Biochemist: Which surface of this Streptococcus copper chaperone does the 78-residue minibinder cover?

The target sequence is: MEKTYHIDGLKCQGCADNVTKRFSELKKVNDVKVDLDKKEVRITGNPSKWSLKRALKGTNYELGAEI

The starting binder is: SMARRLLRRARRDRRMARRLKRQGRLPRKLADELIQIKEDQIDVLEDIIRKGKKIPAELARSIAKYLDMAERIIRRAA

This is the structural model for those sequences.
Amino acid sequence: MEKTYHIDGLKCQGCADNVTKRFSELKKVNDVKVDLDKKEVRITGNPSKWSLKRALKGTNYELGAEI
Amino acid sequence: SMARRLLRRARRDRRMARRLKRQGRLPRKLADELIQIKEDQIDVLEDIIRKGKKIPAELARSIAKYLDMAERIIRRAA
Repeated sequence: MEKTYHIDGLKCQGCADNVTKRFSELKKVNDVKVDLDKKEVRITGNPSKWSLKRALKGTNYELGAEI
Repeated sequence: SMARRLLRRARRDRRMARRLKRQGRLPRKLADELIQIKEDQIDVLEDIIRKGKKIPAELARSIAKYLDMAERIIRRAA
């Protein structure tokens, strides 16, 4: 299953790398692709939005609407 | 304990959401999203309990908030 979300707070590749690492640590995430220019993240797997938001806790990034 | 109480609520809400989905009383996408959230919350709570850890207060509040939202949706659909 693949879903794409808007994600606020992505300003540089370091931010994109951080998001990639945090989401990839989730058990139900198989693949993560961050598009910095579009401020989007494409996720393969079956994580809930709750678990994705929790993975961003303590950061300035905010998971937005599913596209 | 708090974690056990939250786990019982999450399991009950998952069971109710599954029932309402089978009955066609919840839109399929909404029901799947609710069930998916409950499954992830249950996994986290089970891990905390298995490891004998105290649930962090912030995590308990986040789970309870989502349980409150789910229970409102379930009551409206029931």

Structural biologist: It covers a helix bearing the target's Trp50, Ser51 and Arg54, along with loop residues Lys28, Asn46, Pro47, Ser48 and Lys57. The binder's second helix supplies positions 36 to 44, and its third supplies 58 to 66. All structures here, and the effects of every change, are computed rather than measured.

Biochemist: I'll compare each mutant with the best design so far, the incumbent. Binder Ser62 hydrogen-bonds to target Trp50. If I drop S62D from the panel, do I miss a better binder?

Structural biologist: Yes, keep it; it is predicted to bind better and becomes the incumbent. Asp62 retains the hydrogen bond, and a carboxylate may be a better acceptor, especially on this basic stretch of the target.

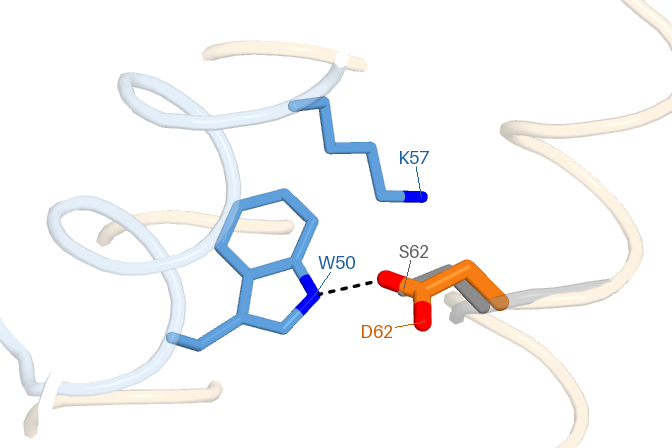
S62D near target Trp50 and Lys57, with the old side chain gray, the new one orange and target residues blue. The close-ups each come from a single predicted structure, whose polar contacts are dashed; some don't hold up in repeat predictions, and the text doesn't count them.

Biochemist: Binder Asp40 pairs with target Lys28 and hydrogen-bonds to Ser48 and Ser51, while binder Gln41 and Val44 lie against Trp50. If D40T+Q41A+V44K were built, would it beat the incumbent?

Structural biologist: Probably not; it is predicted to fall far short. No reliable binding arrangement emerges. Losing the Asp40 network is a plausible cause, but the three changes share the blame.

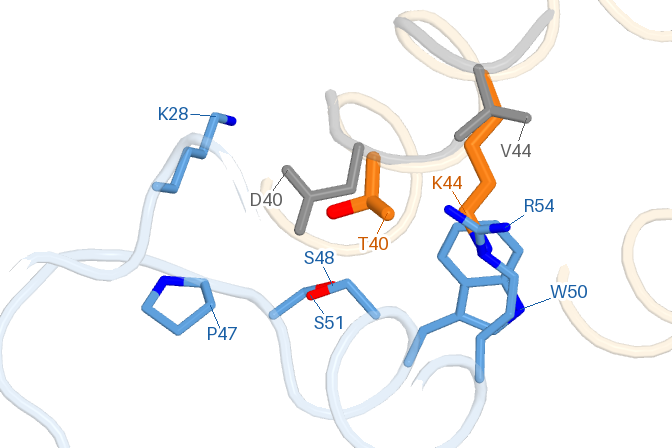
D40T and V44K laid onto the earlier pose, near target Lys28, Ser48, Trp50 and Ser51.

Biochemist: Binder Gln36 hydrogen-bonds to target Asn46 and touches Ser48. What does Q36H do to binding?

Structural biologist: Essentially nothing in the prediction, so the incumbent stays. Histidine still bonds to Asn46 and adds the Ser48 backbone, while neighbouring contacts reshuffle. It seems a fair substitute for the amide.

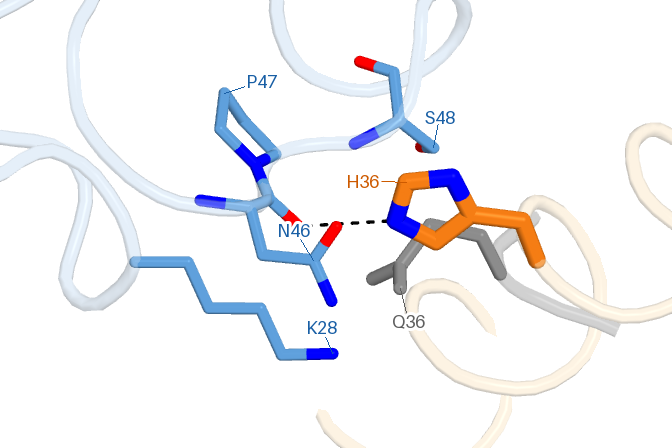
Q36H beside target Asn46, Pro47 and Ser48.

Biochemist: Binder Glu58 has no consistent partner in the incumbent. Is E58D an improvement?

Structural biologist: No, it is modelled as on par, and isn't kept. Asp58 forms a salt bridge with target Lys57, but such a pair may gain little over being surrounded by water.

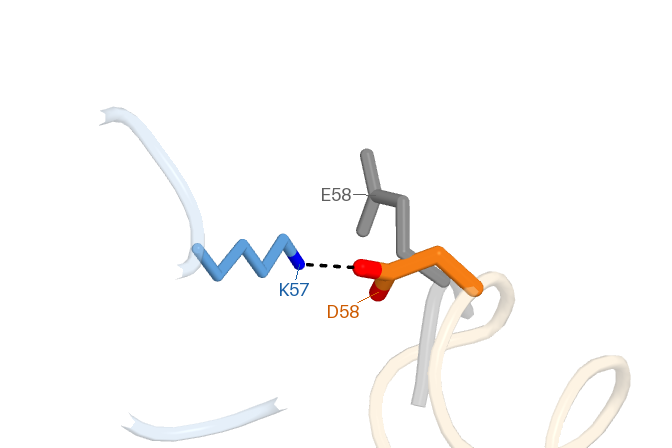
E58D beside target Lys57.

Biochemist: Binder Asp62 hydrogen-bonds to target Trp50. What verdict would you give D62Y?

Structural biologist: Unfavourable; predicted binding goes down. Tyrosine bonds to the Trp50 backbone and rests against Trp50, Arg54 and Lys57. The added contact apparently cannot replace a negative charge near those basic target residues.

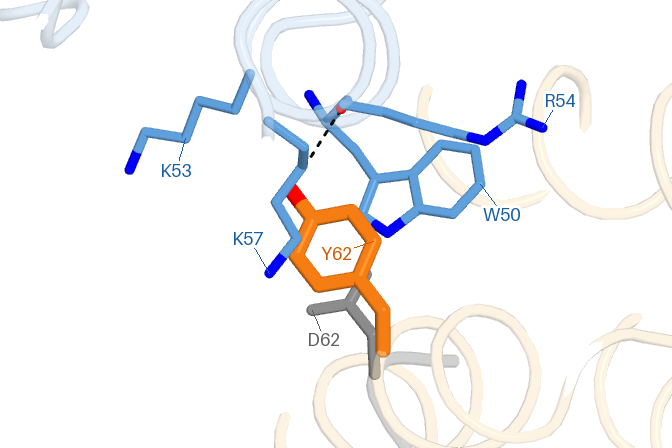
D62Y among target Trp50, Lys53, Arg54 and Lys57.

Biochemist: Binder Ile63 sits against target Trp50. I'm tempted to drop I63S. Would I be missing a better binder?

Structural biologist: No, drop it; computed binding declines sharply. Serine hardly reaches Trp50, so the indole probably loses part of its hydrophobic cover.

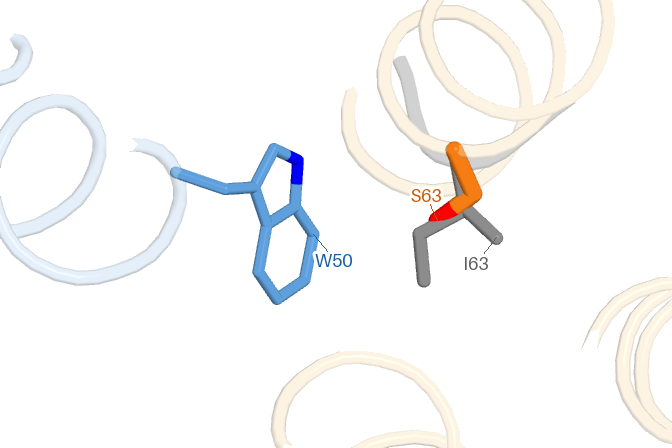
I63S beside target Trp50.

Biochemist: Binder Ile37 touches target Ser48 and Trp50. Assuming I37K were made, would it outdo the incumbent?

Structural biologist: Probably not; it is expected to be much weaker. The binder can no longer be placed with confidence. A long, positive side chain may be unwelcome so near target Lys49.

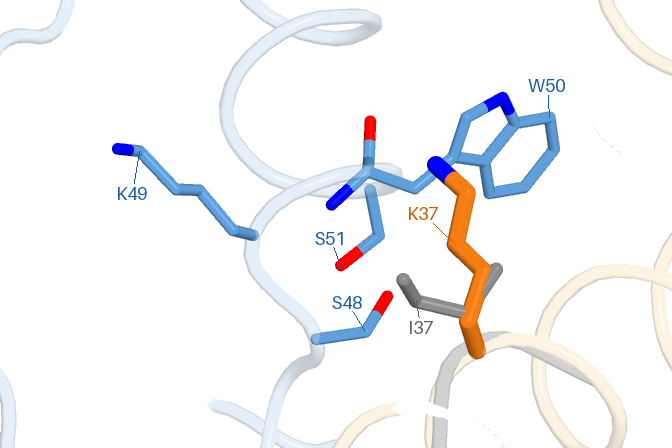
I37K laid onto the earlier pose, near target Ser48, Lys49, Trp50 and Ser51.

Biochemist: Binder Gln36 bonds to target Asn46, binder Asp43 pairs with target Lys27, and binder Val44 touches Trp50. What is the consequence of Q36E+D43S+V44I?

Structural biologist: Predicted binding becomes weaker. Glu36 trades its loop contacts for a salt bridge with target Lys3, while Ser43 and Ile44 only graze the target. The losses seem to outweigh the gains, though I can't single out one change.

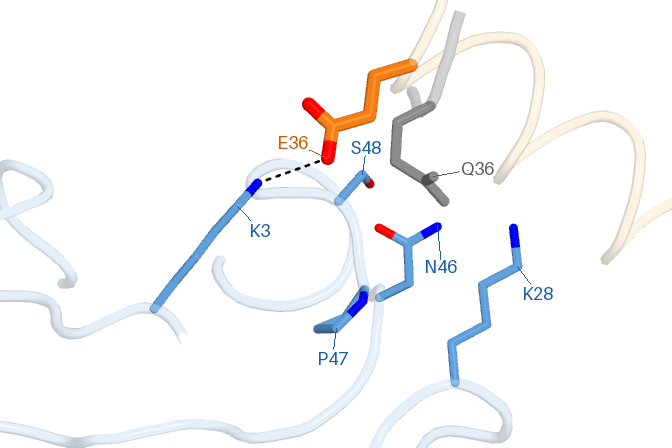
Q36E with target Lys3, Asn46, Pro47 and Ser48.

Biochemist: Take binder Asp43 alone, with its bridge to target Lys27. Does D43G improve on the incumbent?

Structural biologist: No, it is a predicted step backward. Glycine makes no lasting contact, and binder Glu39 also loses its bridge to target Lys28. Both the missing charge and glycine's poor helix propensity could contribute.

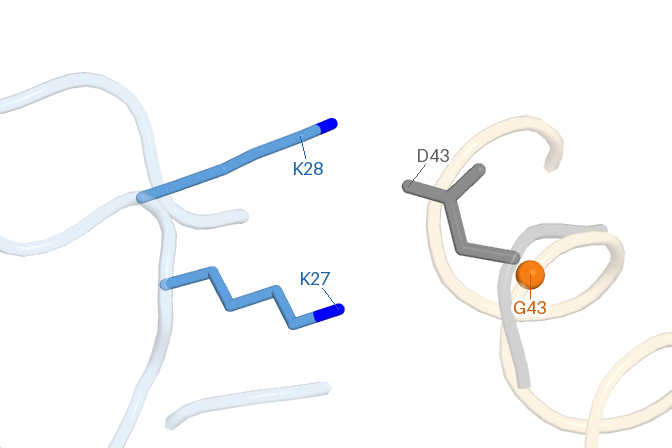
D43G near target Lys27 and Lys28.

Biochemist: Binder Gln41 rests on target Trp50. What's your verdict on Q41W?

Structural biologist: Very unfavourable; modelled binding drops steeply. There is no dependable complex to inspect, so I can only suggest that a second indole fits poorly here.

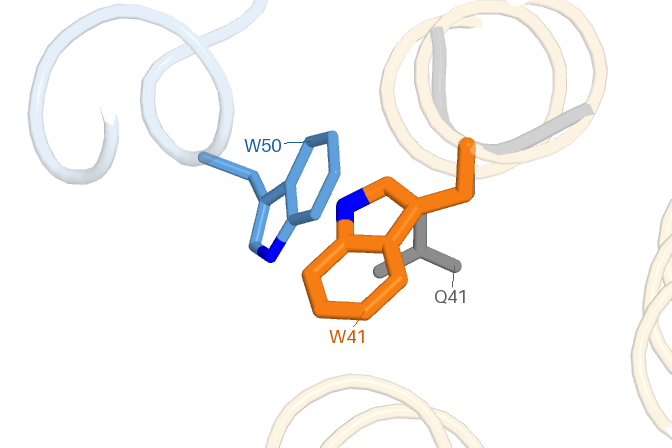
Q41W laid onto the earlier pose, beside target Trp50.

Biochemist: Binder Val44 also borders target Trp50. Would skipping V44W cost me a better binder?

Structural biologist: No, skip it; predicted binding is far weaker. Trp44 touches target Trp50 and Arg54, while binder Ile37 loses contact with Ser48. Those contacts don't explain so large a fall, though bulk may strain the fit.

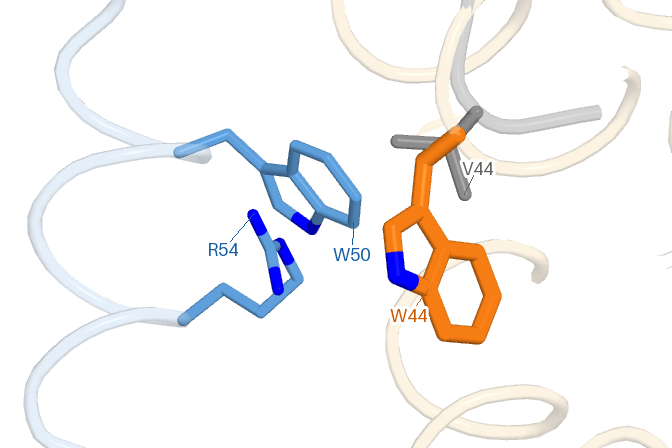
V44W near target Trp50 and Arg54.

Biochemist: Back to binder Gln41, against target Trp50. Would a Q41I mutant beat the incumbent?

Structural biologist: Probably not; the prediction puts it far behind. Again no convincing complex forms. Since both isoleucine and tryptophan fare badly, glutamine's slim shape or polar tip may matter.

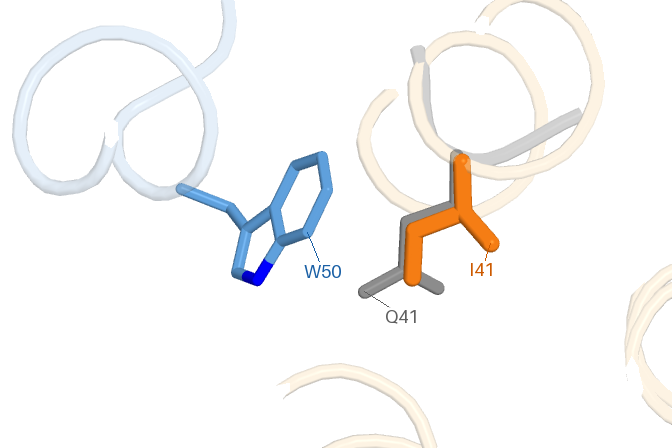
Q41I beside target Trp50.

Biochemist: Binder Gln36 still hydrogen-bonds to target Asn46. What effect does Q36I have?

Structural biologist: None to speak of; computed binding is about unchanged, and glutamine stays. Isoleucine touches only target Ser48, suggesting that the Asn46 bonds contribute little net benefit here.

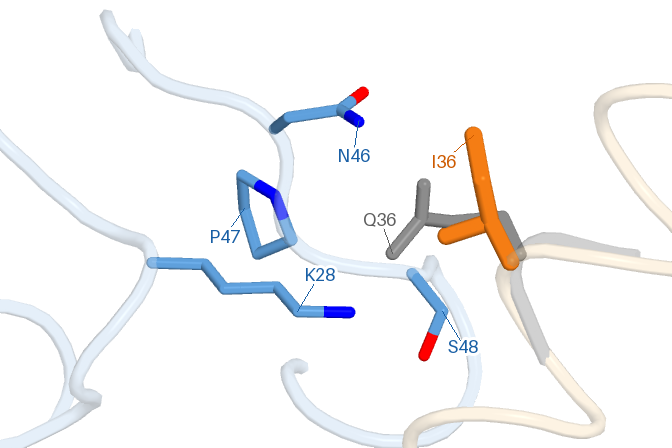
Q36I near target Asn46, Pro47 and Ser48.

Biochemist: Binder Ile37 lies against target Ser48 and Trp50. Is I37D an improvement?

Structural biologist: Yes, a predicted improvement, and it joins S62D in the incumbent. Asp37 still touches Trp50 and hydrogen-bonds to the backbone of target Lys49 and Trp50. It probably caps the start of that helix, where free backbone amides favor a negative charge, which would also explain lysine's poor showing. Binder Lys29 gains a bridge to target Glu66 as well.

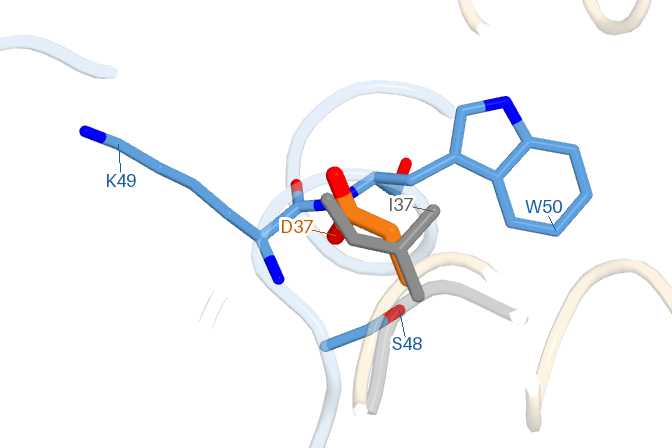
I37D beside target Ser48, Lys49 and Trp50.

Biochemist: In this new incumbent, binder Val44 still touches target Trp50. How do you judge V44D?

Structural biologist: Unfavourable; expected binding goes down. Aspartate only brushes Trp50, binder Asp40 stops touching that residue, and binder Asp62 loses its hydrogen bond to it. Removing valine's nonpolar surface may loosen the fit around the ring.

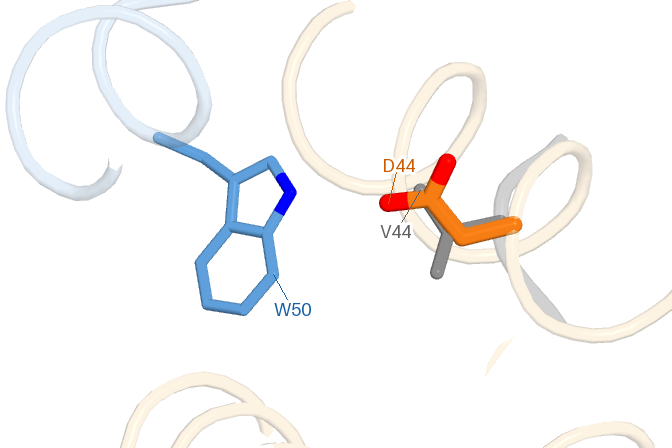
V44D beside target Trp50.

Biochemist: Binder Gln36 contacts target Asn46 and Ser48, binder Lys38 has no regular partner, and binder Val44 meets Trp50. If I leave out Q36H+K38I+V44D, do I miss a better binder?

Structural biologist: Yes, keep it; it is predicted to bind better, and all three changes enter the incumbent. His36 bonds to Asn46 and adds its backbone, Ile38 makes no steady contact, and Asp44 scarcely reaches Trp50. Binder Asp62 now leans on target Arg54 and Lys57. Since V44D alone hurts and Q36H is neutral in an earlier design, the gain may come from K38I or from the combination. The contacts don't settle it.

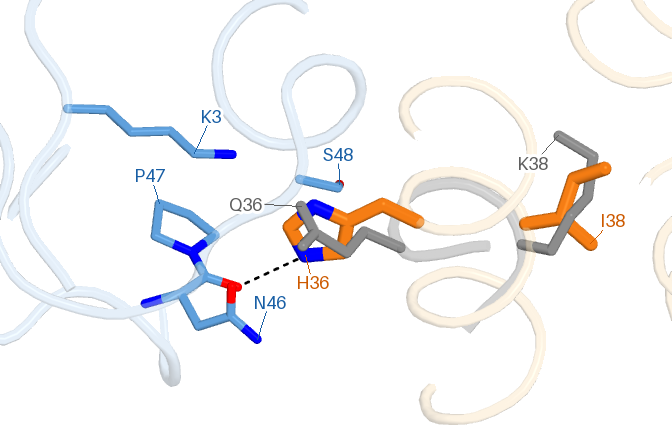
Q36H and K38I, with target Lys3, Asn46, Pro47 and Ser48.

Biochemist: Binder Gln41 remains against target Trp50. Built on this incumbent, would Q41W come out ahead?

Structural biologist: Probably not; it is again predicted to fall far short. This time Trp41 does lie against Trp50, but binder Asp62 loses its packing against Lys57. Accommodating the ring may shift the binder unfavourably.

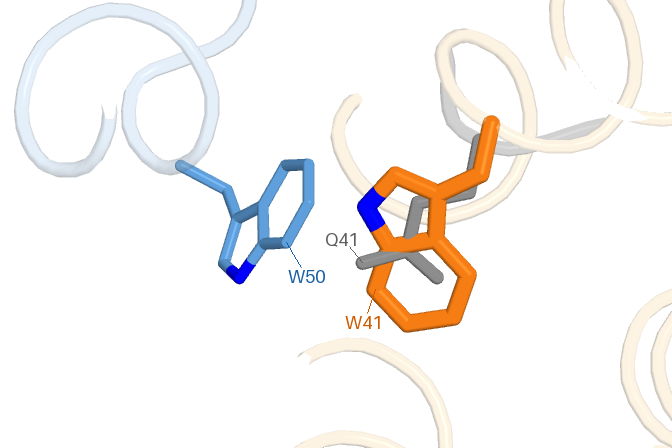
Q41W with target Trp50.

Biochemist: Binder Ile63 contacts target Trp50. What follows from I63Y?

Structural biologist: Modelled binding weakens, so isoleucine stays. Tyrosine touches Trp50, but binder Leu59 no longer does, and binder Asp62 loses its packing against Lys57. With serine apparently too small and tyrosine too large, the site seems to suit a medium aliphatic side chain.

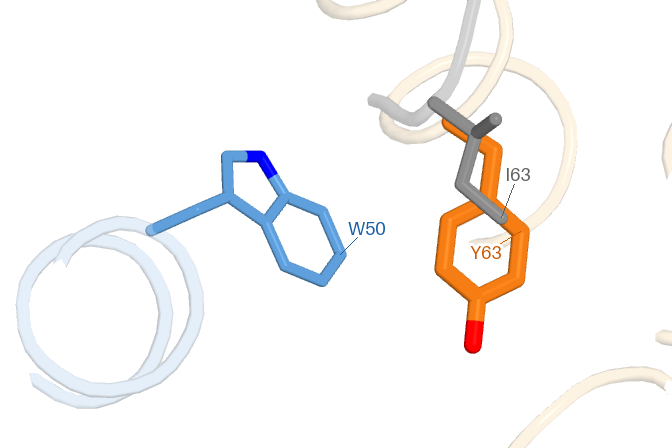
I63Y beside target Trp50.

Biochemist: Which design is best overall?

Structural biologist: The one carrying Q36H+I37D+K38I+V44D+S62D. It is predicted to bind far better than the start, with a confidently modelled interface.

Its sequence is: SMARRLLRRARRDRRMARRLKRQGRLPRKLADELIHDIEDQIDDLEDIIRKGKKIPAELARDIAKYLDMAERIIRRAA

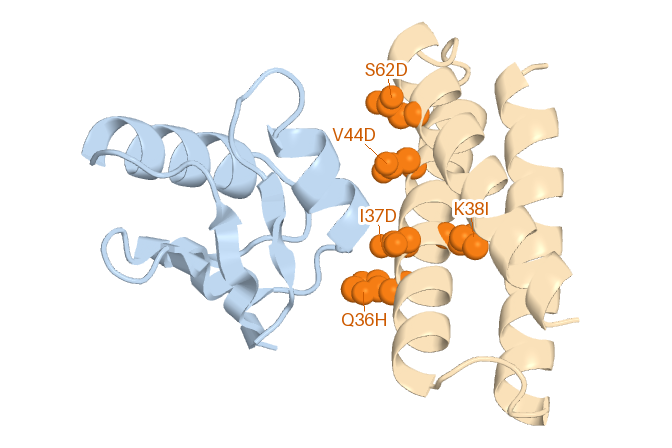
The final complex, with the target pale blue, the binder pale orange and side chains that differ from the start as orange spheres.

Biochemist: So what does this target want from a binder?

Structural biologist: The predictions favor a close fit around target Trp50, made by binder Gln41, Leu59, Ile63 and Tyr66. Glutamine at 41 and isoleucine at 63 beat every replacement tried, whereas the case for Leu59 and Tyr66 rests on contacts alone.

Around that core, they favor well-placed carboxylates: binder Asp37 at the backbone of target Lys49 and Trp50, binder Asp62 by target Arg54 and Lys57, and binder Asp43 by target Lys27 or Lys28. Binder Asp40 links target Lys28, Ser48 and Ser51, though no mutant isolates its contribution. Position 36 accepts glutamine, histidine or isoleucine, and 58 takes either acid.

They disfavor lysine at 37, glycine at 43, a small polar residue at 63, and aromatic replacements at 41, 44, 62 or 63. Aspartate at 44 is unfavourable alone, so it is best carried over only with its companion changes.